# Tuning a nanobody against a response regulator

The target is a response regulator transcription factor from Uliginosibacterium, possibly just one domain of the full protein.

Target sequence: MGKRILIVDDDSKIASSIEFLLRREGHDVEVVTSASDAIECVEEFWPALAFVATHLPDRDGYELCAALRAIPTEAPPHLVLVSPAVDDAVKARGSAAGADDFVQYPLVTLELLARVRPILEK

The binder is a nanobody of 116 residues.

Starting sequence: EVQLVESGGGLVQAGGSLRLSCAASGSISDSLNVGWYRQAPGKQRVVVASIFFDDVTFYSNSVKGRFTISRDNAKNTVYLQMNSLKPEDTAVYYCWLELFDDNLYWGQGTQVTVSS

Folding the sequences together gives this model.
């Protein structure tokens, strides 16, 4: 059964490739390019999983993760921070902001699919 | 079964250029994704650049504007043109190839050393 997936990334070409693969897996995918658009989007499209780029044009992705985590909900989304490099500093800051997971983006796409399938089956 | 062989690494002074090649023993024209990682001593591997099946290219922020990924499907070869090299670009560079049938291949790597 398909799940709602949000992708927040200001490079829409990067995001559209991942969107294609997730839609092929049967999921409903929304892509937005700013933190403010993400906040507006979740009012009508509450995701089971959200990919959030650490760098966004209007605020950083860490701030967006904290804002999403602050919204009261009975179905908290799985928040995945996406960065060109994932080191200990990114992981520490992301965890403090409420991120559940971290991926290097772009990445090897078979590794992404294998990682997200168990999360979406919950 | 596909084998990947990287070449073109070496020692270069800061500001210089190198061109890495990754020769595949099989076709790359139907690849899902192909690209380059690098790994500095004691650090995690990081993606440098990749080409997706729809020819969209991706770059890490640290190399945007300096590096260019390309491929020649007739030669089954992926290239990484590295310009304006910095000491922090020093790493082993690996290529990878990802096929639609869930097969994933890695090269053995080529050393790039940028001296100041």
């Amino acid at each position: 059964m398909g799940k709602r997936i949000l992708i927040v990334d200001d490079d829409s070409k990067i995001a559209s490739s991942i969107e294609f693969l997730l839609r092929r897996e049967g999921h409903d995918v929304e892509v937005v390019t700013s933190a403010s658009d993400a906040i507006e989007c979740v009012e009508e499209f509450w995701p089971a999983l959200a990919f959030v780029a650490t760098h966004l044009p209007d605020r950083d992705g860490y701030e967006l993760c904290a804002a999403l985590r602050a919204i009261p909900t009975e179905a908290p989304p799985h928040l995945v921070l996406v960065s060109p490099a994932v080191d200990d500093a990114v992981k520490a800051r992301g965890s403090a902001a409420g991120a559940d997971d971290f991926v290097q983006y772009p990445l090897v796409t078979l590794e992404l699919l294998a990682r997200v399938r168990p999360i979406l089956e919950k | 079964e596909v084998q990947l062989v990287e070449s073109g690494g070496g020692l270069v002074q800061a500001g210089g250029s190198l061109r890495l090649s990754c020769a595949a023993s099989g076709s790359i024209s139907d690849s899902l994704n192909v690209g380059w990682y690098r790994q500095a001593p004691g650090k995690q591997r990081v993606v440098v650049a990749s080409i997706f099946f729809d020819d969209v290219t991706f770059y890490s922020n640290s190399v945007k504007g300096r590096f260019t990924i390309s491929r020649d499907n007739a030669k089954n070869t992926v290239y990484l043109q590295m310009n304006s090299l910095k000491p922090e670009d020093t790493a082993v560079y690996y290529c990878w190839l990802e096929l639609f049938d869930d097969n994933l291949y890695w090269g053995q790597g080529t050393q790039v050393t940028v001296s100041s």

The site on the target includes a helical stretch bearing K13, I14, S17, F20, L21 and R24, and a segment from Y105 to E111 that runs from strand through loop into helix. P84 and R117 also belong to it. Numbering is sequential along each chain and follows no antibody scheme.

All structures and binding outcomes here are computed, and none is measured. Each design is compared with the parent, the best design so far, and its mutations carry forward only if it comes out ahead.

## Design 1: S50R + L99R

S50R + L99R may render the binder far less potent than the parent, according to the prediction. Binder S50 in CDR2 only grazes target P106, and L99 in CDR3 grazes target L110. With both arginines, the model finds no reliable binding mode. A long, charged side chain could crowd the interface, but the pair doesn't reveal which is responsible.

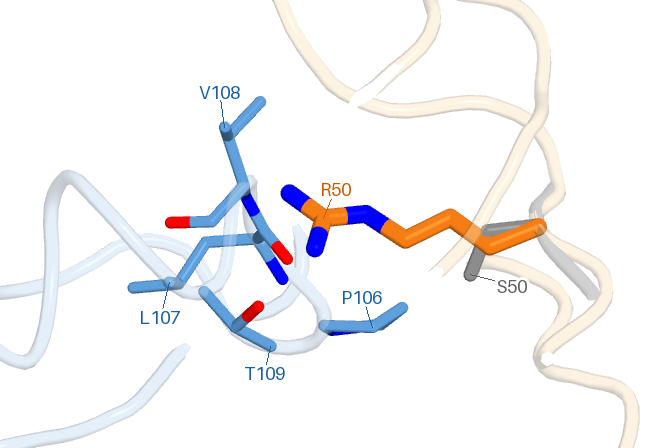
S50R overlaid on the parent's pose near P106, L107, V108 and T109, with the old side chain gray, the new one orange and target residues blue. Only one of the repeated predictions is pictured each time, with dashes for its possible hydrogen bonds; the text goes by what most predictions agree on, which may be fewer bonds.

## Design 2: F52I

F52I against the parent in predicted binding: a large advantage to the parent. In CDR2, F52 rests against target S17, L21 and T109, and the isoleucine version has no dependable placement. Isoleucine is hydrophobic too, so the ring's reach and flat shape probably matter.

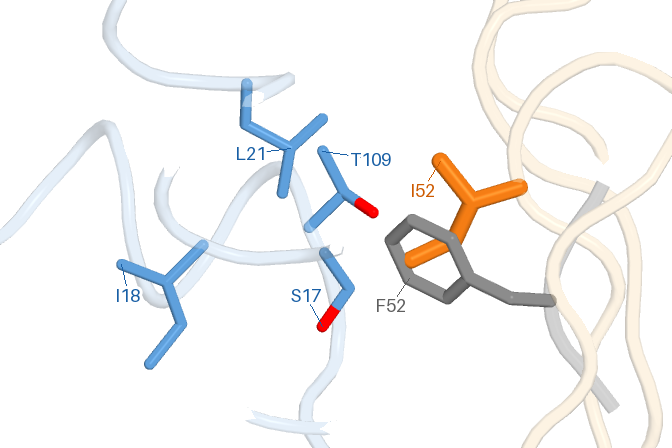
F52I beside target S17, I18, L21 and T109.

## Design 3: E98S

For the E98S variant, predicted affinity falls sharply. In CDR3, E98 lies along target V108, T109 and L110, hydrogen bonding to T109 and to the backbone of T109 and L110. With serine, the docking becomes uncertain. A carboxylate suits the exposed backbone NH groups at the start of a helix, and serine is probably too short to substitute.

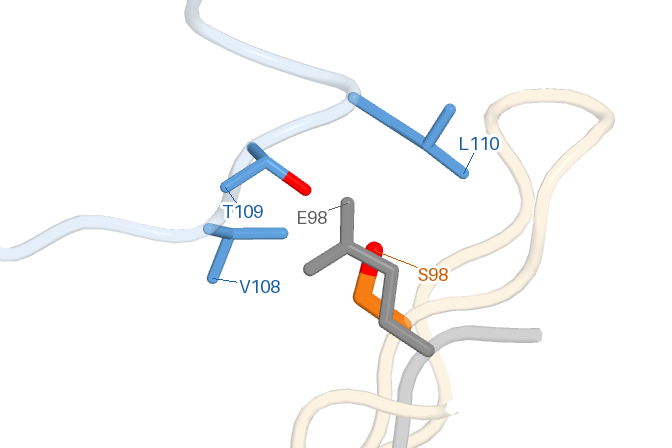
E98S overlaid on the parent's pose near target V108, T109 and L110.

## Design 4: D102Q

The D102Q variant is predicted to bind far less avidly than the parent. D102 in CDR3 only brushes target L110, which hardly explains why the variant has no convincing pose. The lost negative charge may matter, since target R117 is nearby.

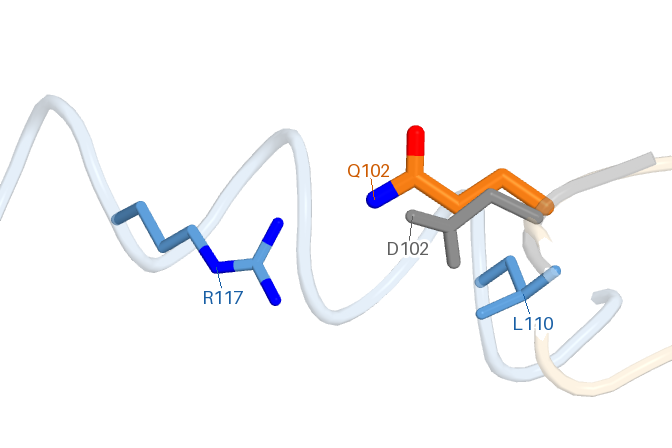
D102Q with target L110 and R117.

## Design 5: E98N

Computationally, the binder carrying E98N compares very unfavorably with the parent. Asparagine can form hydrogen bonds, yet no trustworthy complex emerges. Like serine, it is shorter than glutamate and neutral, suggesting that the bonds to target T109 and L110 need reach, charge or both.

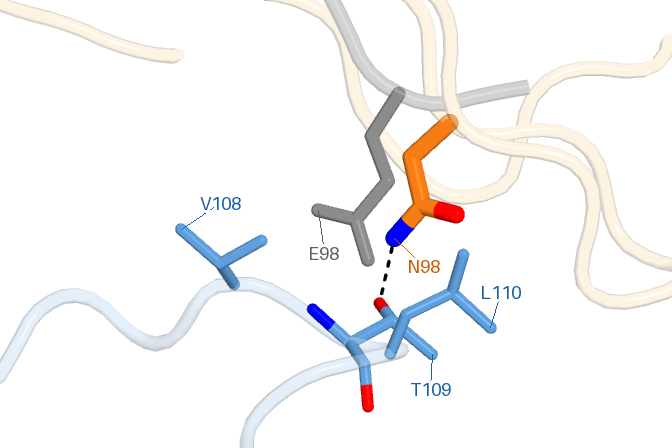
E98N next to target V108, T109 and L110.

## Design 6: F52S + D102F

With F52S + D102F, the complex is expected to form far less readily. Serine removes the ring lying against target S17, L21 and T109, while phenylalanine replaces the acid near L110. The model cannot settle on a pose. Both positions have already proved sensitive alone, so either mutation could be enough.

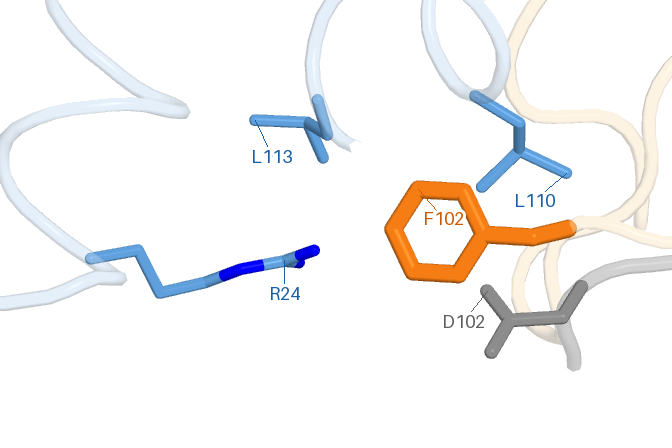
D102F overlaid on the parent's pose near target R24, L110 and L113.

## Design 7: L104F

L104F may make the binder much less potent, going by the model. In CDR3, L104 nestles against target V108, whereas the phenylalanine variant has no clear docking position. A rigid ring may fit poorly where leucine meets this small hydrophobic side chain.

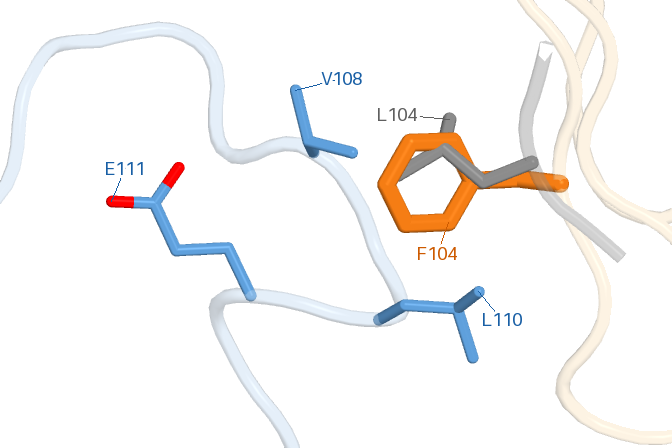
L104F beside target V108, L110 and E111.

## Design 8: V56W + F58W

V56W + F58W against the parent in computed binding: advantage to the parent. In CDR2, V56 contacts target K13, and F58 sits against I14 and P106. With tryptophan at both positions, the pose is uncertain. The added bulk may be too much, though neither mutation is tested alone.

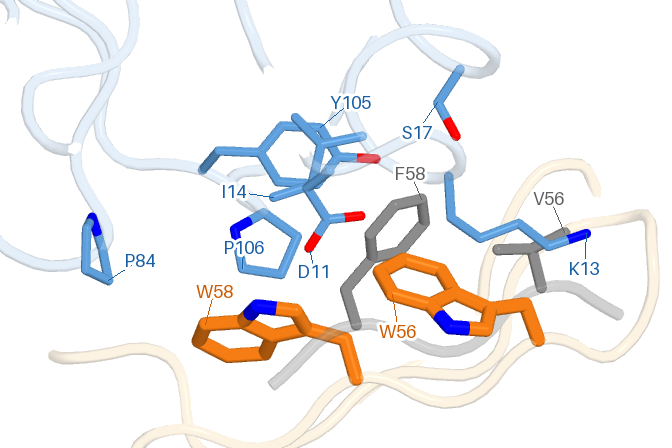
V56W + F58W near target K13, I14, S17, Y105 and P106.

## Design 9: W96M

For the W96M variant, modelled affinity drops steeply. W96 in CDR3 presses against target V108, and methionine leaves the binder without a credible placement. A thin, flexible chain probably cannot replace the broad surface of the indole ring.

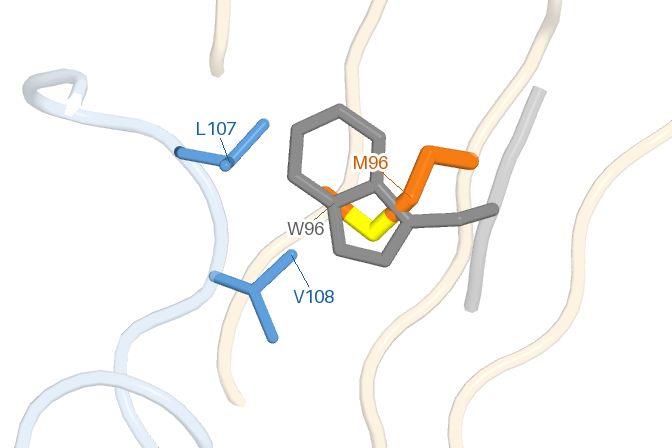
W96M with target L107 and V108.

## Design 10: F53D + D102F

The F53D + D102F variant is predicted to bind much less avidly than the parent. F53 in CDR2 meets target F20, an aromatic pairing that aspartate would serve poorly, and position 102 again loses its acid near L110. No reliable complex appears, and the two effects cannot be separated.

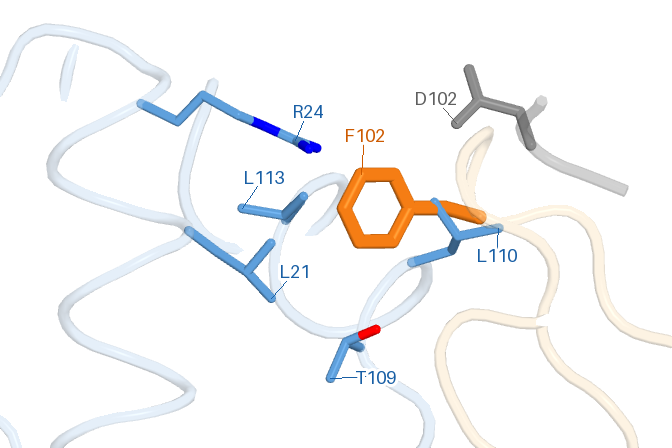
D102F overlaid on the parent's pose near target L21, R24, T109, L110 and L113.

## Design 11: F58L + L99G

Computationally, the binder carrying F58L + L99G compares favorably with the parent. Where F58 meets target I14 and P106, L58 meets K13 and I14. G99 skims L110, much as leucine does. Binder F52 also gains target F20 and loses T109, hinting at a small shift in how the nanobody sits.

Neither mutation can take the credit alone. Both carry forward into the new parent.

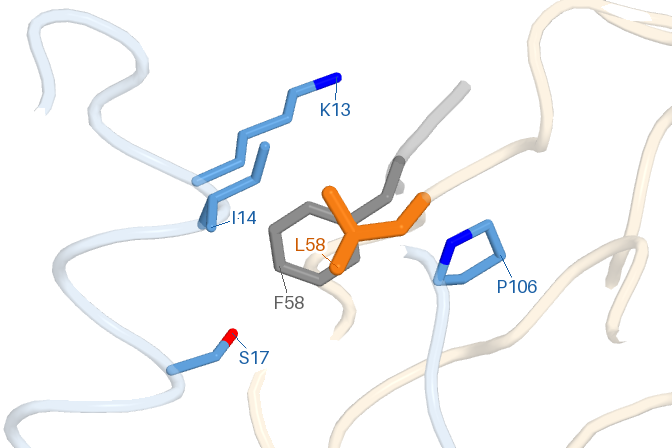
F58L beside target K13, I14, S17 and P106.

## Design 12: L32M + F53L

With L32M + F53L, the complex is predicted to form much less readily. In this parent, L32 of CDR1 lies against target F20 and L21, and F53 also contacts F20. The variant's pose is unresolved. Both replacements are hydrophobic, so this patch seems to care about shape as well.

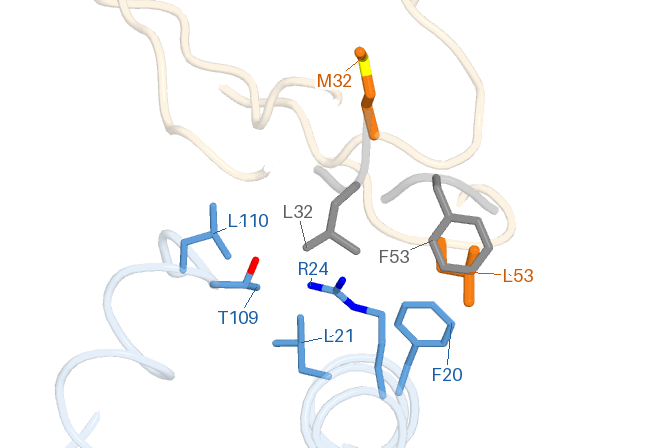
L32M + F53L overlaid on the parent's pose near target F20, L21, R24, T109 and L110.

## Design 13: G99R

G99R may render the binder more potent than the parent, the prediction suggests. Glycine and arginine both make only glancing contact with target L110, so the contacts don't explain the gain. This design becomes the parent.

It also points to S50R as the likelier problem in design 1, although the backgrounds differ at position 58.

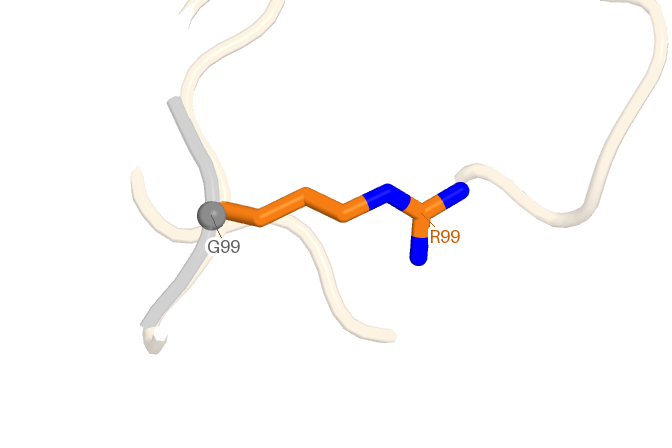
G99R, with no target residue close enough to be drawn.

## Design 14: N33E + F100R

N33E + F100R against the parent in predicted binding: the parent wins by a wide margin. N33 in CDR1 hydrogen bonds to the backbone of target L107. F100 in CDR3 leans on target F20, and its own backbone hydrogen bonds to R24.

The variant has no dependable pose. Glutamate cannot donate a hydrogen bond as asparagine can, and arginine puts a positive charge near R24, so either could be at fault.

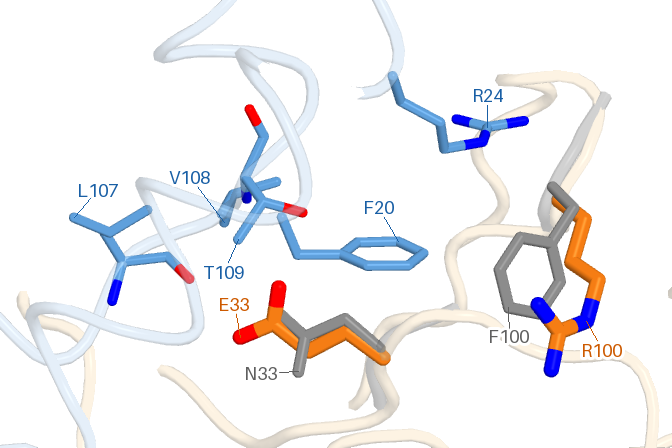
N33E + F100R overlaid on the parent's pose near target F20, R24, L107, V108 and T109.

## Design 15: F100W + L104F

For the F100W + L104F variant, computed affinity falls a long way. The mutations enlarge the side chains facing target F20 and V108, and the docking becomes uncertain. L104F is already harmful alone in design 7, so this says little about tryptophan at 100.

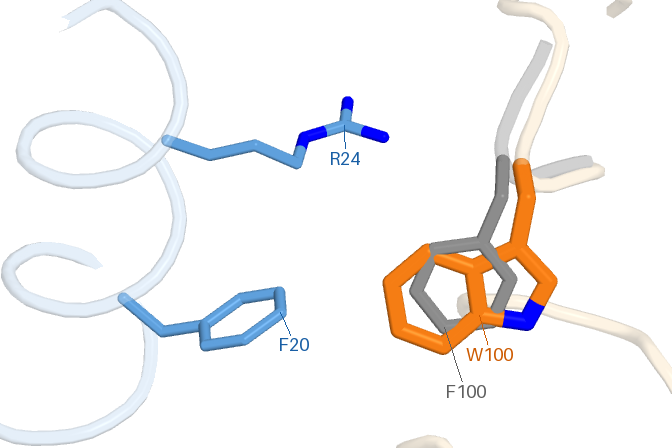
F100W beside target F20 and R24.

## Design 16: V34L + L58F

The V34L + L58F variant is predicted to bind more avidly than the parent. Position 34 in CDR1 makes no consistent target contact with either side chain. L58 in this parent reaches target K13, I14 and P106, as does the restored phenylalanine. Framework N61 loses its contact with target P84.

These contacts don't account for the gain. Leucine at 34 might improve the nanobody's internal packing, or the ring at 58 might fit more snugly. Both mutations are kept.

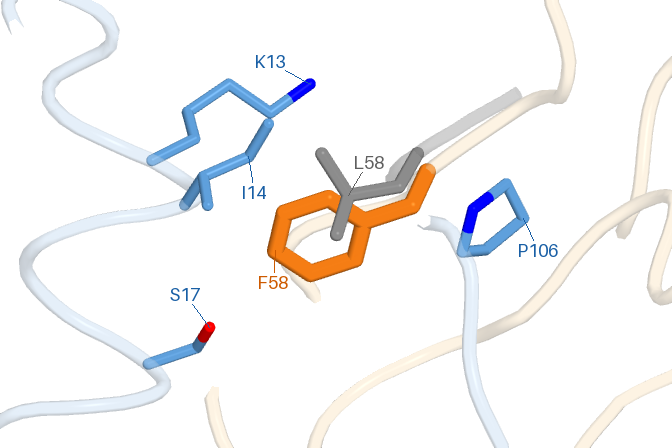
L58F with target K13, I14, S17 and P106.

## Design 17: N33M + E98I

Computationally, the binder carrying N33M + E98I fares far worse than the parent. Nonpolar side chains replace the residues that hydrogen bond to target L107, T109 and L110, and no convincing complex remains. This fits the earlier results at 98 but leaves the effect of N33M unknown.

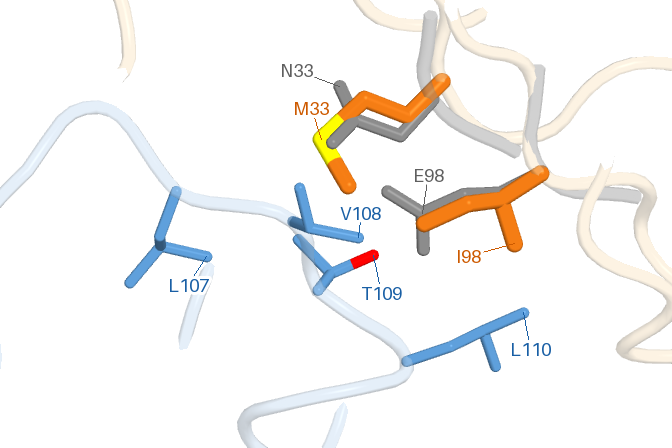
N33M + E98I overlaid on the parent's pose near target L107, V108, T109 and L110.

## Design 18: F52W + F53L

With F52W + F53L, the complex is expected to form far less readily. Here the model does place the binder. W52 keeps target S17 and L21 but loses F20, and L53 only grazes F20, where F53 makes firm contact.

Elsewhere, binder L32 loses target L21 and E98 stops packing against L110, while N61 regains P84. The weakened hold around F20 is a plausible cause, though the blame cannot be divided between the mutations.

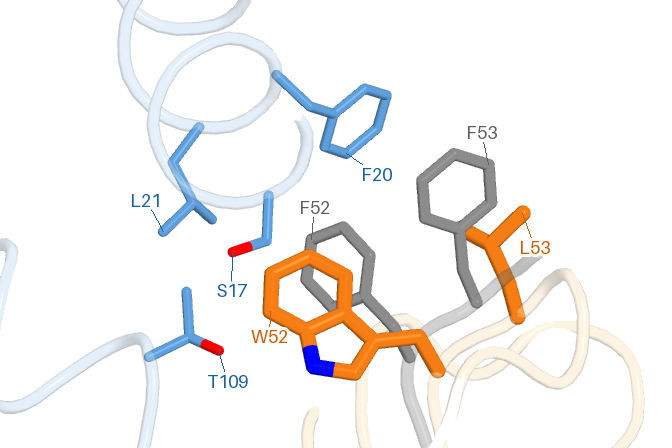
F52W + F53L beside target S17, F20, L21 and T109.

## What this target wants

The best design overall is design 16, which differs from the start by V34L + L99R. It has a confidently modelled interface and is predicted to bind far better than the starting nanobody.

Final sequence: EVQLVESGGGLVQAGGSLRLSCAASGSISDSLNLGWYRQAPGKQRVVVASIFFDDVTFYSNSVKGRFTISRDNAKNTVYLQMNSLKPEDTAVYYCWLERFDDNLYWGQGTQVTVSS

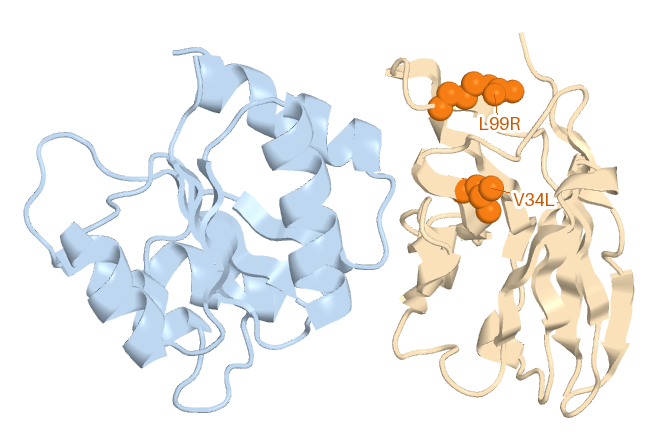
The final complex, with the target pale blue, the binder pale orange and the side chains of V34L + L99R as orange spheres.

The predictions favor closely fitted hydrophobic side chains along the target's helix. Binder F52 covers target S17, F20 and L21, with F53 and F100 against F20 and L32 against L21. V56 meets K13, and position 58, where phenylalanine and leucine both appear in improved designs, spans K13, I14 and P106.

Along the target's loop, they favor the broad ring of W96 over L107 and V108 and leucine at 104 beside V108, with framework V47 against P106 and L107. Glutamate at 98 supplies hydrogen bonds to T109 and L110, and N33 bonds to the L107 backbone, though it is never varied alone. Aspartate is preferred at 102, where it forms a salt bridge with target R117 in the final model. Framework R45 forms another with target E111.

The predictions argue against replacing E98 or D102 with neutral residues, trading away F52 or W96, or putting a ring at 104. Paired mutations also counsel caution about replacing F53, placing arginine at 50 or adding bulk at 56 and 58 together. The net gain comes from positions 34 and 99, which have little or no target contact, so the predictions favor keeping the main contacts intact and varying the residues around them.